# Side-chain substitutions in a nanobody against a DUF3562 protein

Target, a DUF3562 domain-containing protein from Mycobacteriaceae: MIESSERTVIDQVVDRLSAKYPDVPGEQVAHVVNDCYSRFEGRPIREFVPLFVERGARTRLAELSR

Starting nanobody, numbered sequentially along the chain: EVQVVESGGGLVQPGGSLRLSCAASGFSLSSDDYLLGWYRQAPGNQHERVAIIFESGTIDYPDSVKGRFTISRDNAKNTGYLQMNSLKSEDTAVYYCATLVEVARGEYYDYWGQGTQVTVSS

Predicted starting complex, target first:
């Protein structure tokens, strides 16, 4: 349940951030989000992973769009 | 390096109180992007969330402890606290301080203390 729902929420993060940073290629947005997400692989705190993935990805994408 | 260290565990009777402390180093409770929280683990169980405080001051408790436990922080001392009141035998566990903190631009990692035993027994 949690892991399959978690992937769906991460995919939604990609969609939101692609819309927010239209000057960054969508494949690069996806790469950044998935790189942030991969750092939580196997870690025990799962309830807030999408929150911190989105925060981390926004920081990196803002730098790319500037 | 990021580190959190718990203290304050012990043996207490049902209905009693304890206060746990979590000394943080390698990041700042006043300025870094983080969560700080308490998890507990009884033998044979997975970690259970007990209380979380975010850098914003937003606080989260599960229903099992709501109204009995209070998380707080003292930013000047870089220390978090868990006040546990009305303790029950089912609260017996090892309590861990844990943090999820930004360690590089856009990179978050979790760090855990060694745990402190809380035993509620008559």
């Amino acid at each position: 349940m949690i892991e399959s729902s978690e992937r769906t929420v991460i995919d939604q993060v990609v969609d939101r951030l692609s819309a927010k940073y239209p000057d960054v290629p969508g494949e690069q947005v996806a790469h950044v989000v998935n790189d942030c997400y991969s750092r939580f692989e196997g870690r025990p705190i799962r309830e807030f992973v999408p929150l911190f993935v989105e925060r981390g990805a926004r920081t990196r994408l803002a730098e790319l769009s500037r | 390096e990021v580190q959190v260290v718990e203290s304050g565990g012990g043996l207490v009777q049902p209905g009693g109180s304890l206060r746990l402390s979590c000394a943080a180093s390698g990041f700042s409770l006043s300025s870094d992007d983080y969560l700080l929280g308490w998890y507990r683990q009884a033998p044979g169980n997975q970690h259970e969330r007990v209380a979380i405080i975010f850098e914003s001051g937003t606080i989260d408790y599960p229903d099992s402890v709501k109204g009995r436990f209070t998380i707080s922080r003292d930013n000047a001392k870089n220390t978090g606290y868990l006040q546990m009141n009305s303790l029950k035998s089912e609260d017996t566990a090892v309590y861990y301080c844990a943090t999820l903190v930004e360690v590089a631009r856009g990179e978050y990692y979790d760090y855990w203390g060694q745990g402190t035993q809380v035993t509620v027994s008559s």

All structures and changes in binding were predicted computationally, and none was confirmed by measurement.

## Step 1: G106K

With G106K, the predicted affinity of the binder for the target fell. G106, in CDR3, had lightly brushed target C36, G56, T59 and R60, and the lysine variant could not be placed reliably. There was probably little room for a long side chain.

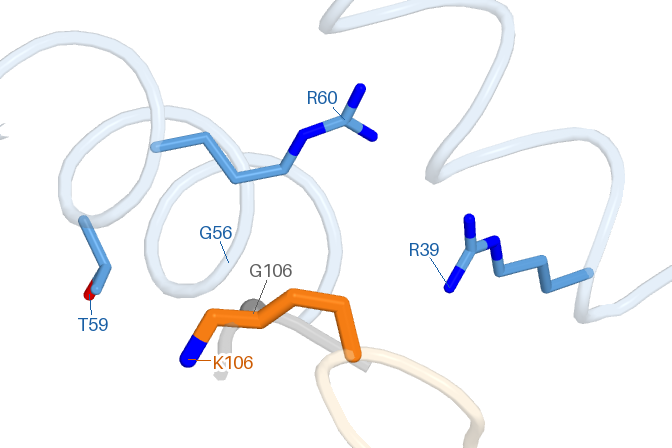
G106K near target R39, G56, T59 and R60, with the old residue gray, the new one orange and the target's residues blue. Dashes in these pictures mark polar contacts in a single prediction; the description keeps to bonds found in a majority of the models.

## Step 2: Y108S

In terms of predicted binding, Y108S was a move backward from the running best, still the starting design. This CDR3 tyrosine had rested against target F52 and R55. Serine gave no dependable model, perhaps because it lacked the ring's broad surface.

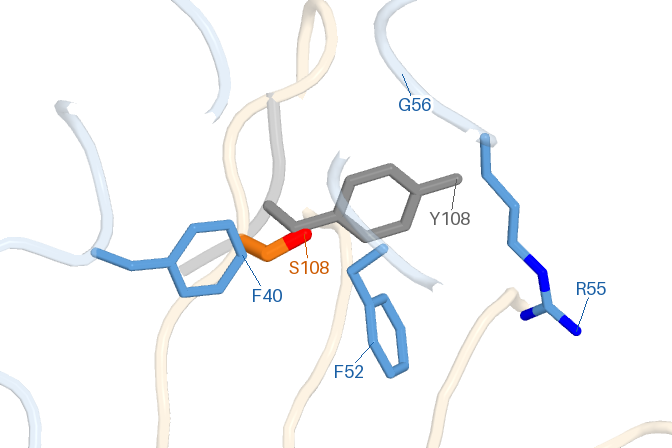
Y108S beside target F40, F52, R55 and G56.

## Step 3: Y108V

The computed verdict on Y108V was a setback. The complex was again uncertain. Since neither a small polar residue nor a small hydrophobic one could stand in, target F52 and R55 appeared to need the tyrosine's reach or flat face.

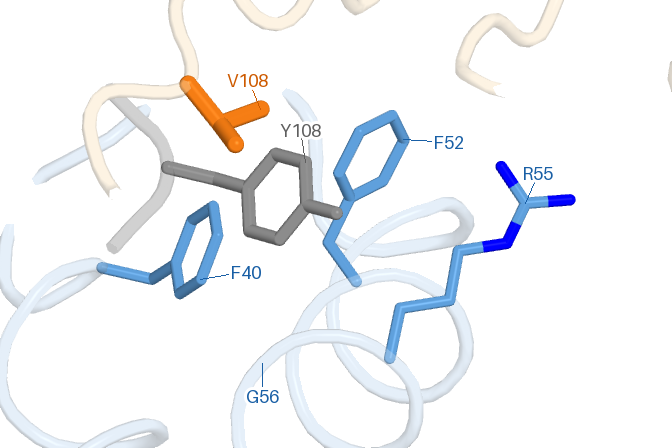
Y108V beside target F40, F52, R55 and G56.

## Step 4: D33K

When introduced into this binder, D33K improved predicted binding and was carried forward. In CDR1, D33 had formed a salt bridge with target R55, which the lysine only grazed, while binder Y108 gained contact with target G56. Losing a charge pair would ordinarily hurt, so the benefit may have come from CDR3 settling differently.

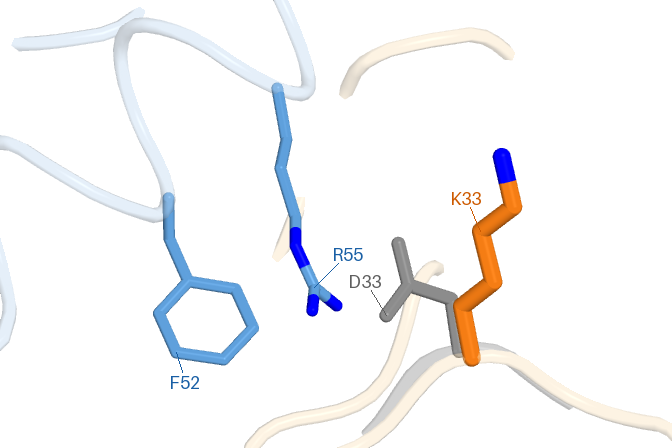
D33K with target F52 and R55.

## Step 5: L35I

Given L35I, binding was expected to diminish. This CDR1 leucine had lain against target F48 and F52, and the isoleucine variant had no well-defined placement. Moving the branch closer to the backbone plausibly spoiled the fit against those rings.

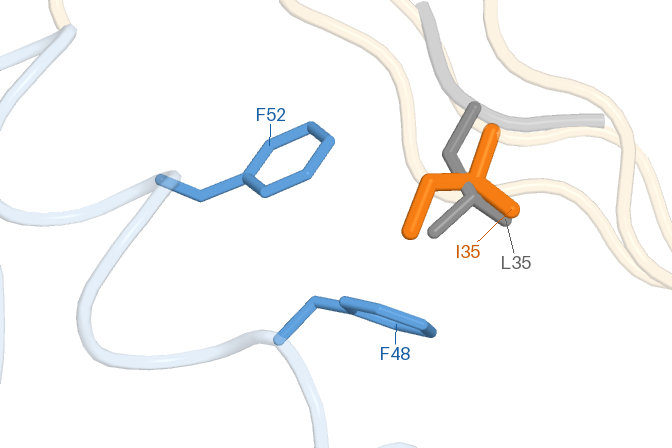
L35I next to target F48 and F52.

## Step 6: Y109D

With Y109D, modelled affinity dropped. In CDR3, Y109 had leaned on target R43 and hydrogen-bonded to it. Aspartate made a salt bridge instead, and binder Y108 lost its contact with target G56. The new charge pair apparently did not repay those losses.

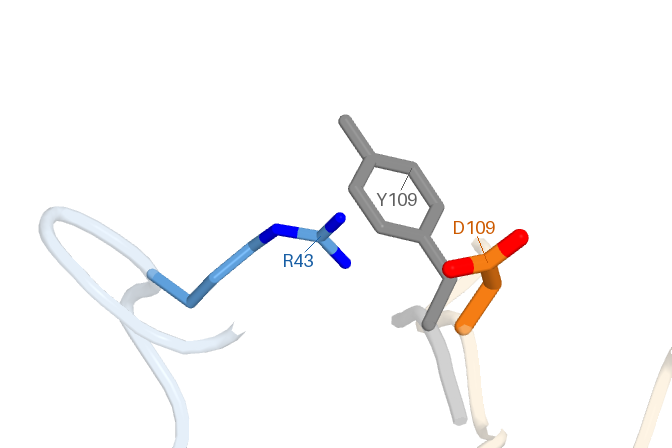
Y109D alongside target R43.

## Step 7: Y34D

For predicted binding, Y34D was a large retreat from the running best. Y34, in CDR1, had only skimmed target F52 and R55, and the variant gave no trustworthy complex. Such faint contacts did not explain the loss; the ring may have supported the binder's own loops.

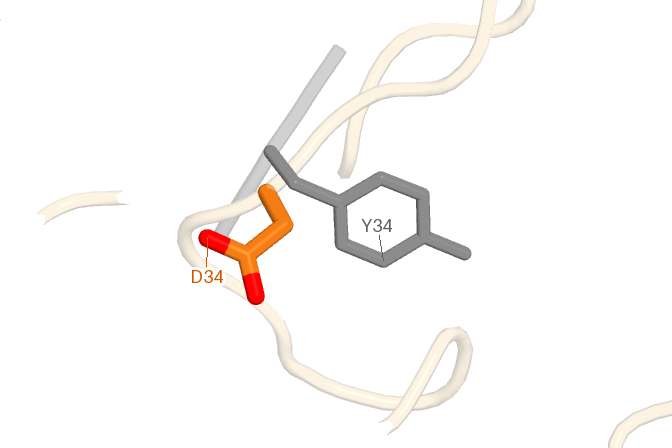
Y34D, with no target residue close enough to be drawn.

## Step 8: E55L

The prediction for E55L amounted to a major setback. Binder E55, in CDR2, had formed a salt bridge with target R55. With leucine the binding mode became uncertain, suggesting that the arginine needed an acidic partner, perhaps especially with binder D33 already gone.

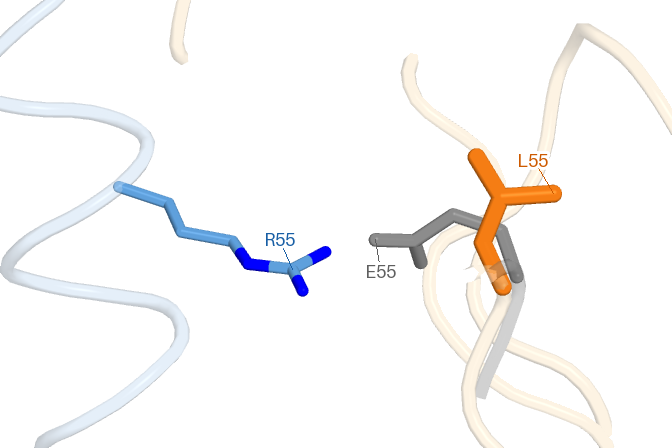
E55L, laid onto the earlier design's pose, with target R55.

## Step 9: R105K

Introducing R105K severely impaired predicted binding. This CDR3 arginine had lain along target T59 and E63, forming a salt bridge with the latter. Lysine kept the charge but yielded no reliable complex, so arginine's length or its broad hydrogen-bonding head probably mattered.

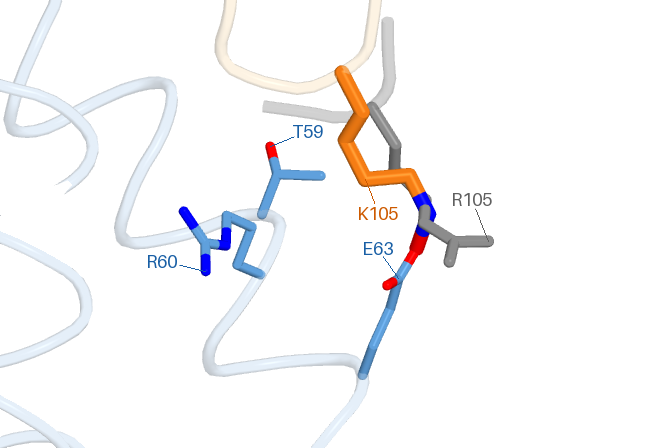
R105K near target T59, R60 and E63.

## Step 10: E102T

Given E102T, expected binding was essentially unaltered, and the substitution was not kept. E102, in CDR3, had made only glancing contact with target T59, and threonine made no lasting contact. Binder R105 lost its close packing against target E63, at little apparent cost.

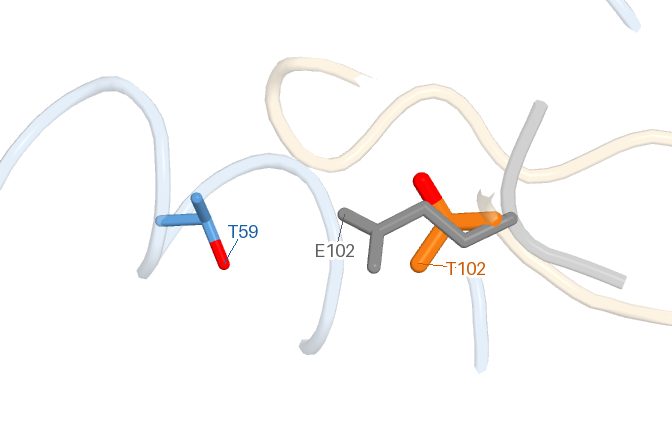
E102T with target T59.

## Step 11: Y34R

With Y34R, computed affinity fell sharply. The tyrosine's marginal contacts with target F52 and R55 gave way to an unresolved binding mode. Both charges had now fared badly here, which pointed to loss of the aromatic ring as the likely problem.

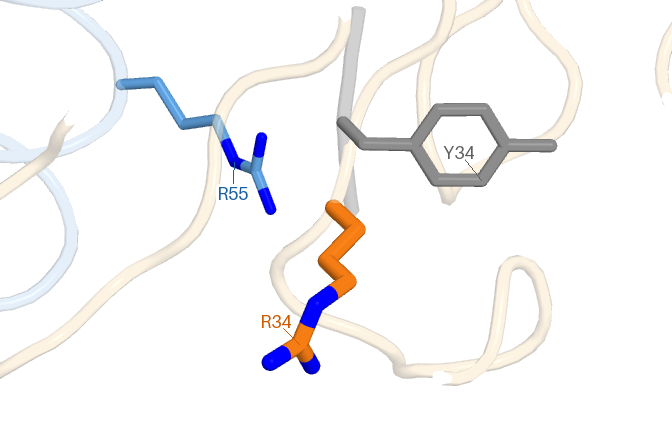
Y34R near target R55.

## Step 12: K33W

In modelled binding, K33W landed far behind the running best. K33 had only just reached target R55, and the tryptophan variant could not be positioned with confidence. The bulky indole may have crowded this part of the interface.

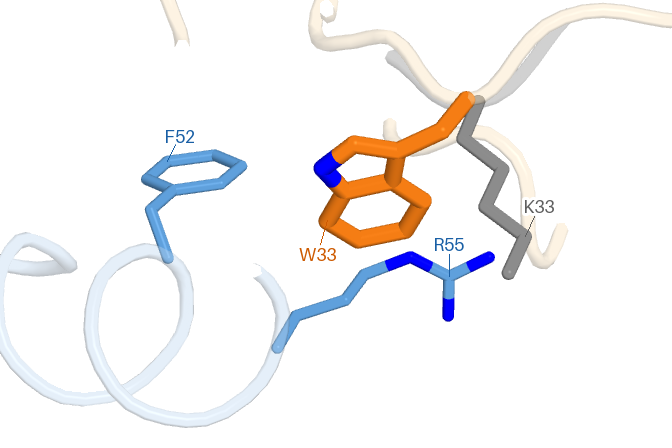
K33W beside target F52 and R55.

## Step 13: K33F

The computed result for K33F was a severe setback. Exchanging lysine's light touch on target R55 for a smaller ring than tryptophan's still left no credible complex. Aspartate and lysine had both been accommodated, so the position seemed to prefer charged side chains to aromatic ones.

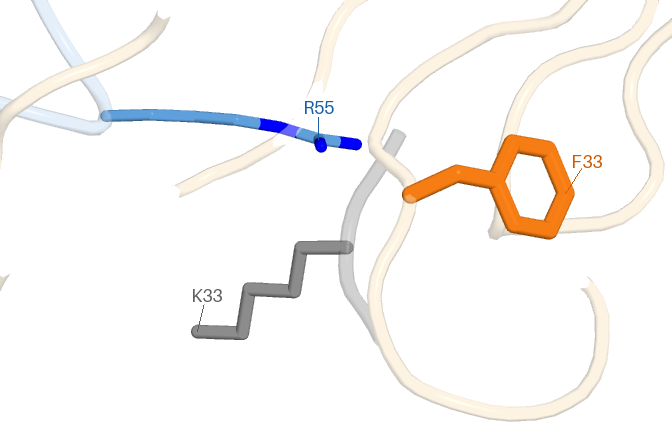
K33F, laid onto the earlier design's pose, with target R55.

## Step 14: L35V

Placed in this binder, L35V greatly weakened predicted binding. No convincing arrangement replaced leucine's contacts with target F48 and F52. Valine branches early, like isoleucine, and is also shorter, so it probably struggled to reach the rings.

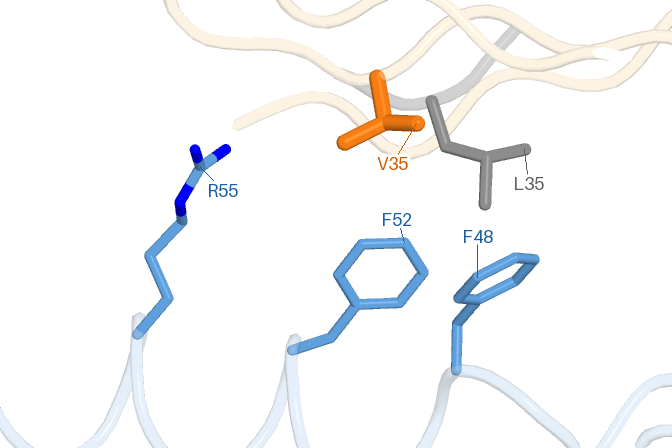
L35V with target F48, F52 and R55.

## Step 15: D110Y

Given D110Y, much poorer binding was expected. D110, in CDR3, had held a salt bridge to target R43, and the variant's placement was unreliable. Lost charge, added bulk or both could have been responsible.

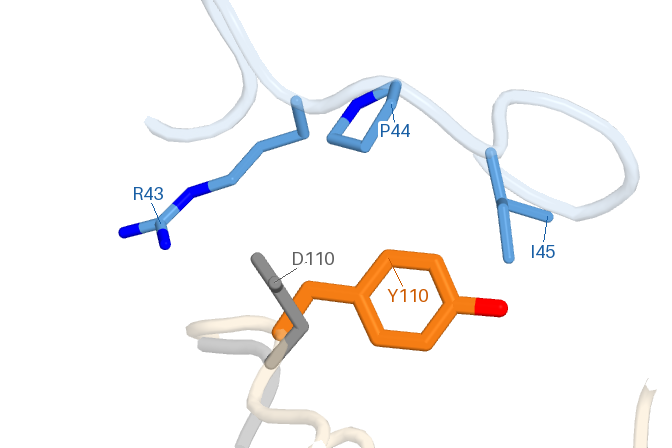
D110Y near target R43, P44 and I45.

## Step 16: F54V

With F54V, predicted affinity stayed about where it was, and the running best was unchanged. In CDR2, F54 had covered target F48, L51 and F52, whereas valine reached only F48. Binder L35 gained contact with target I45, but binder Y108 left target G56, and binder K33 moved against the like-charged target R55. These shifts seemed to cancel out.

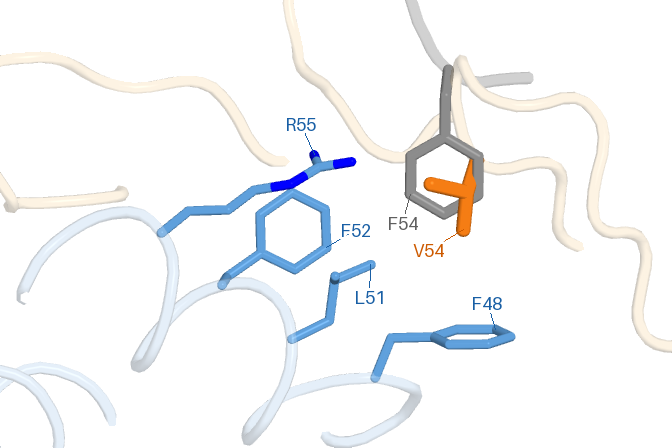
F54V beside target F48, L51, F52 and R55.

## Step 17: G106Y

In terms of computed binding, G106Y fell far short of the running best. Glycine had sat just within reach of target C36, G56, T59 and R60, and tyrosine, like lysine, left the complex ill-defined. The loop likely passed too close to the target's helices to carry a large side chain.

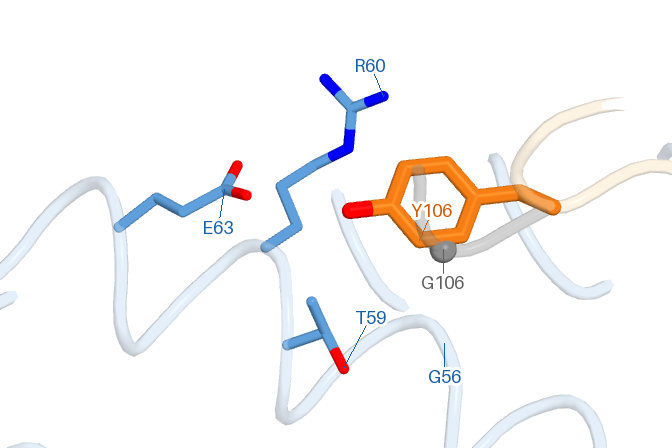
G106Y near target G56, T59, R60 and E63.

## Step 18: F54L

The predicted verdict on F54L was an improvement, and it joined D33K in the running best. Leucine gave up target L51 but, unlike valine, retained both F48 and F52. Binder K33, L35 and I52 also settled against target R55, I45 and E47, respectively. A somewhat smaller hydrophobic residue may have let the surfaces close further.

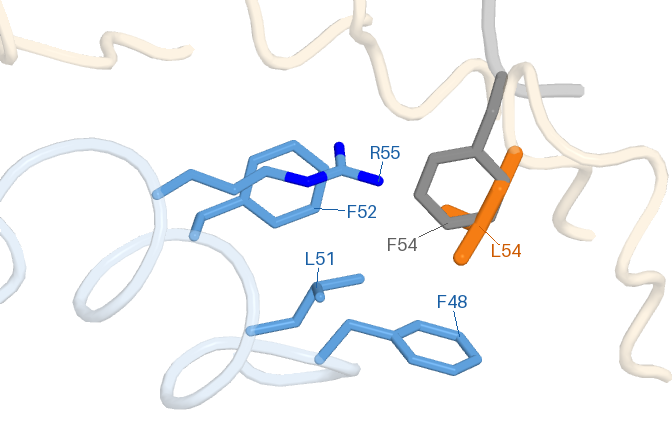
F54L beside target F48, L51, F52 and R55.

## Step 19: E107Y

When introduced into the running best, E107Y strengthened predicted binding and was kept. In CDR3, E107 had lain against target R39 and formed a salt bridge with it. Tyrosine lost that charge pair but nestled against target D35, C36, R39 and R60, hydrogen-bonding to D35 and R60. The wider footprint probably outweighed the loss.

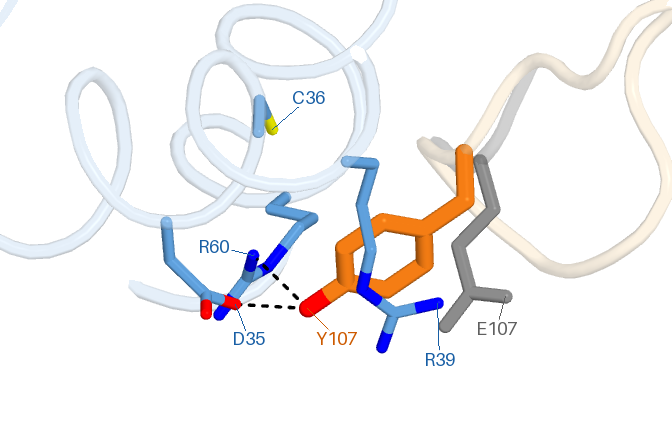
E107Y among target D35, C36, R39 and R60.

## The overall best design

The best design carried D33K+F54L+E107Y. It ranked far above the start in predicted binding, and its interface was modelled with confidence.

Final sequence: EVQVVESGGGLVQPGGSLRLSCAASGFSLSSDKYLLGWYRQAPGNQHERVAIILESGTIDYPDSVKGRFTISRDNAKNTGYLQMNSLKSEDTAVYYCATLVEVARGYYYDYWGQGTQVTVSS

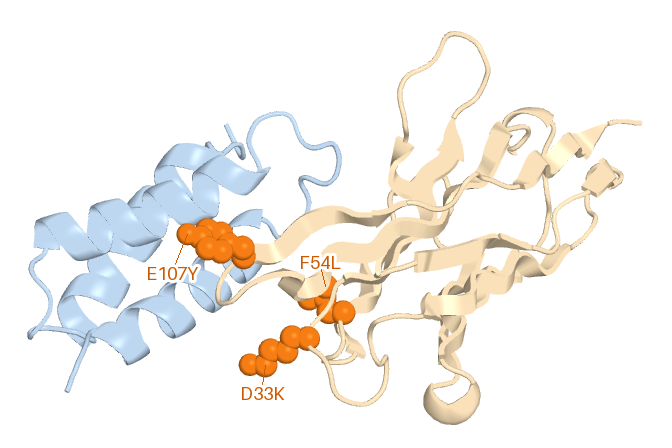
The whole final complex, with the target pale blue, the binder pale orange and the side chains that differ from the start as orange spheres.

## What this target wants from a binder

The predictions favored closely fitted hydrophobic side chains against target F48 and F52. On the binder, that meant leucine at 35 over isoleucine or valine, leucine at 54 over phenylalanine or valine, and tyrosine at 108 over serine or valine. Binder Y39, I52, L100 and W112 extended the nonpolar contact, and binder R49 paired with target E47, but none of these was varied.

Around that core, the models favored binder E55 opposite target R55, binder Y109 and D110 at target R43, and binder R105 at target E63. Salt bridges were not always preferable, however: tyrosine outranked a bridging acid at binder positions 107 and 109, as lysine did at 33.

The predictions argued against large side chains at binder position 106, aromatics at 33, charged replacements for binder Y34, and even the conservative lysine at 105. Positions 33, 34 and 106 had made only light contact when they proved sensitive, so sparse contact was a poor guide to which residues could safely be changed.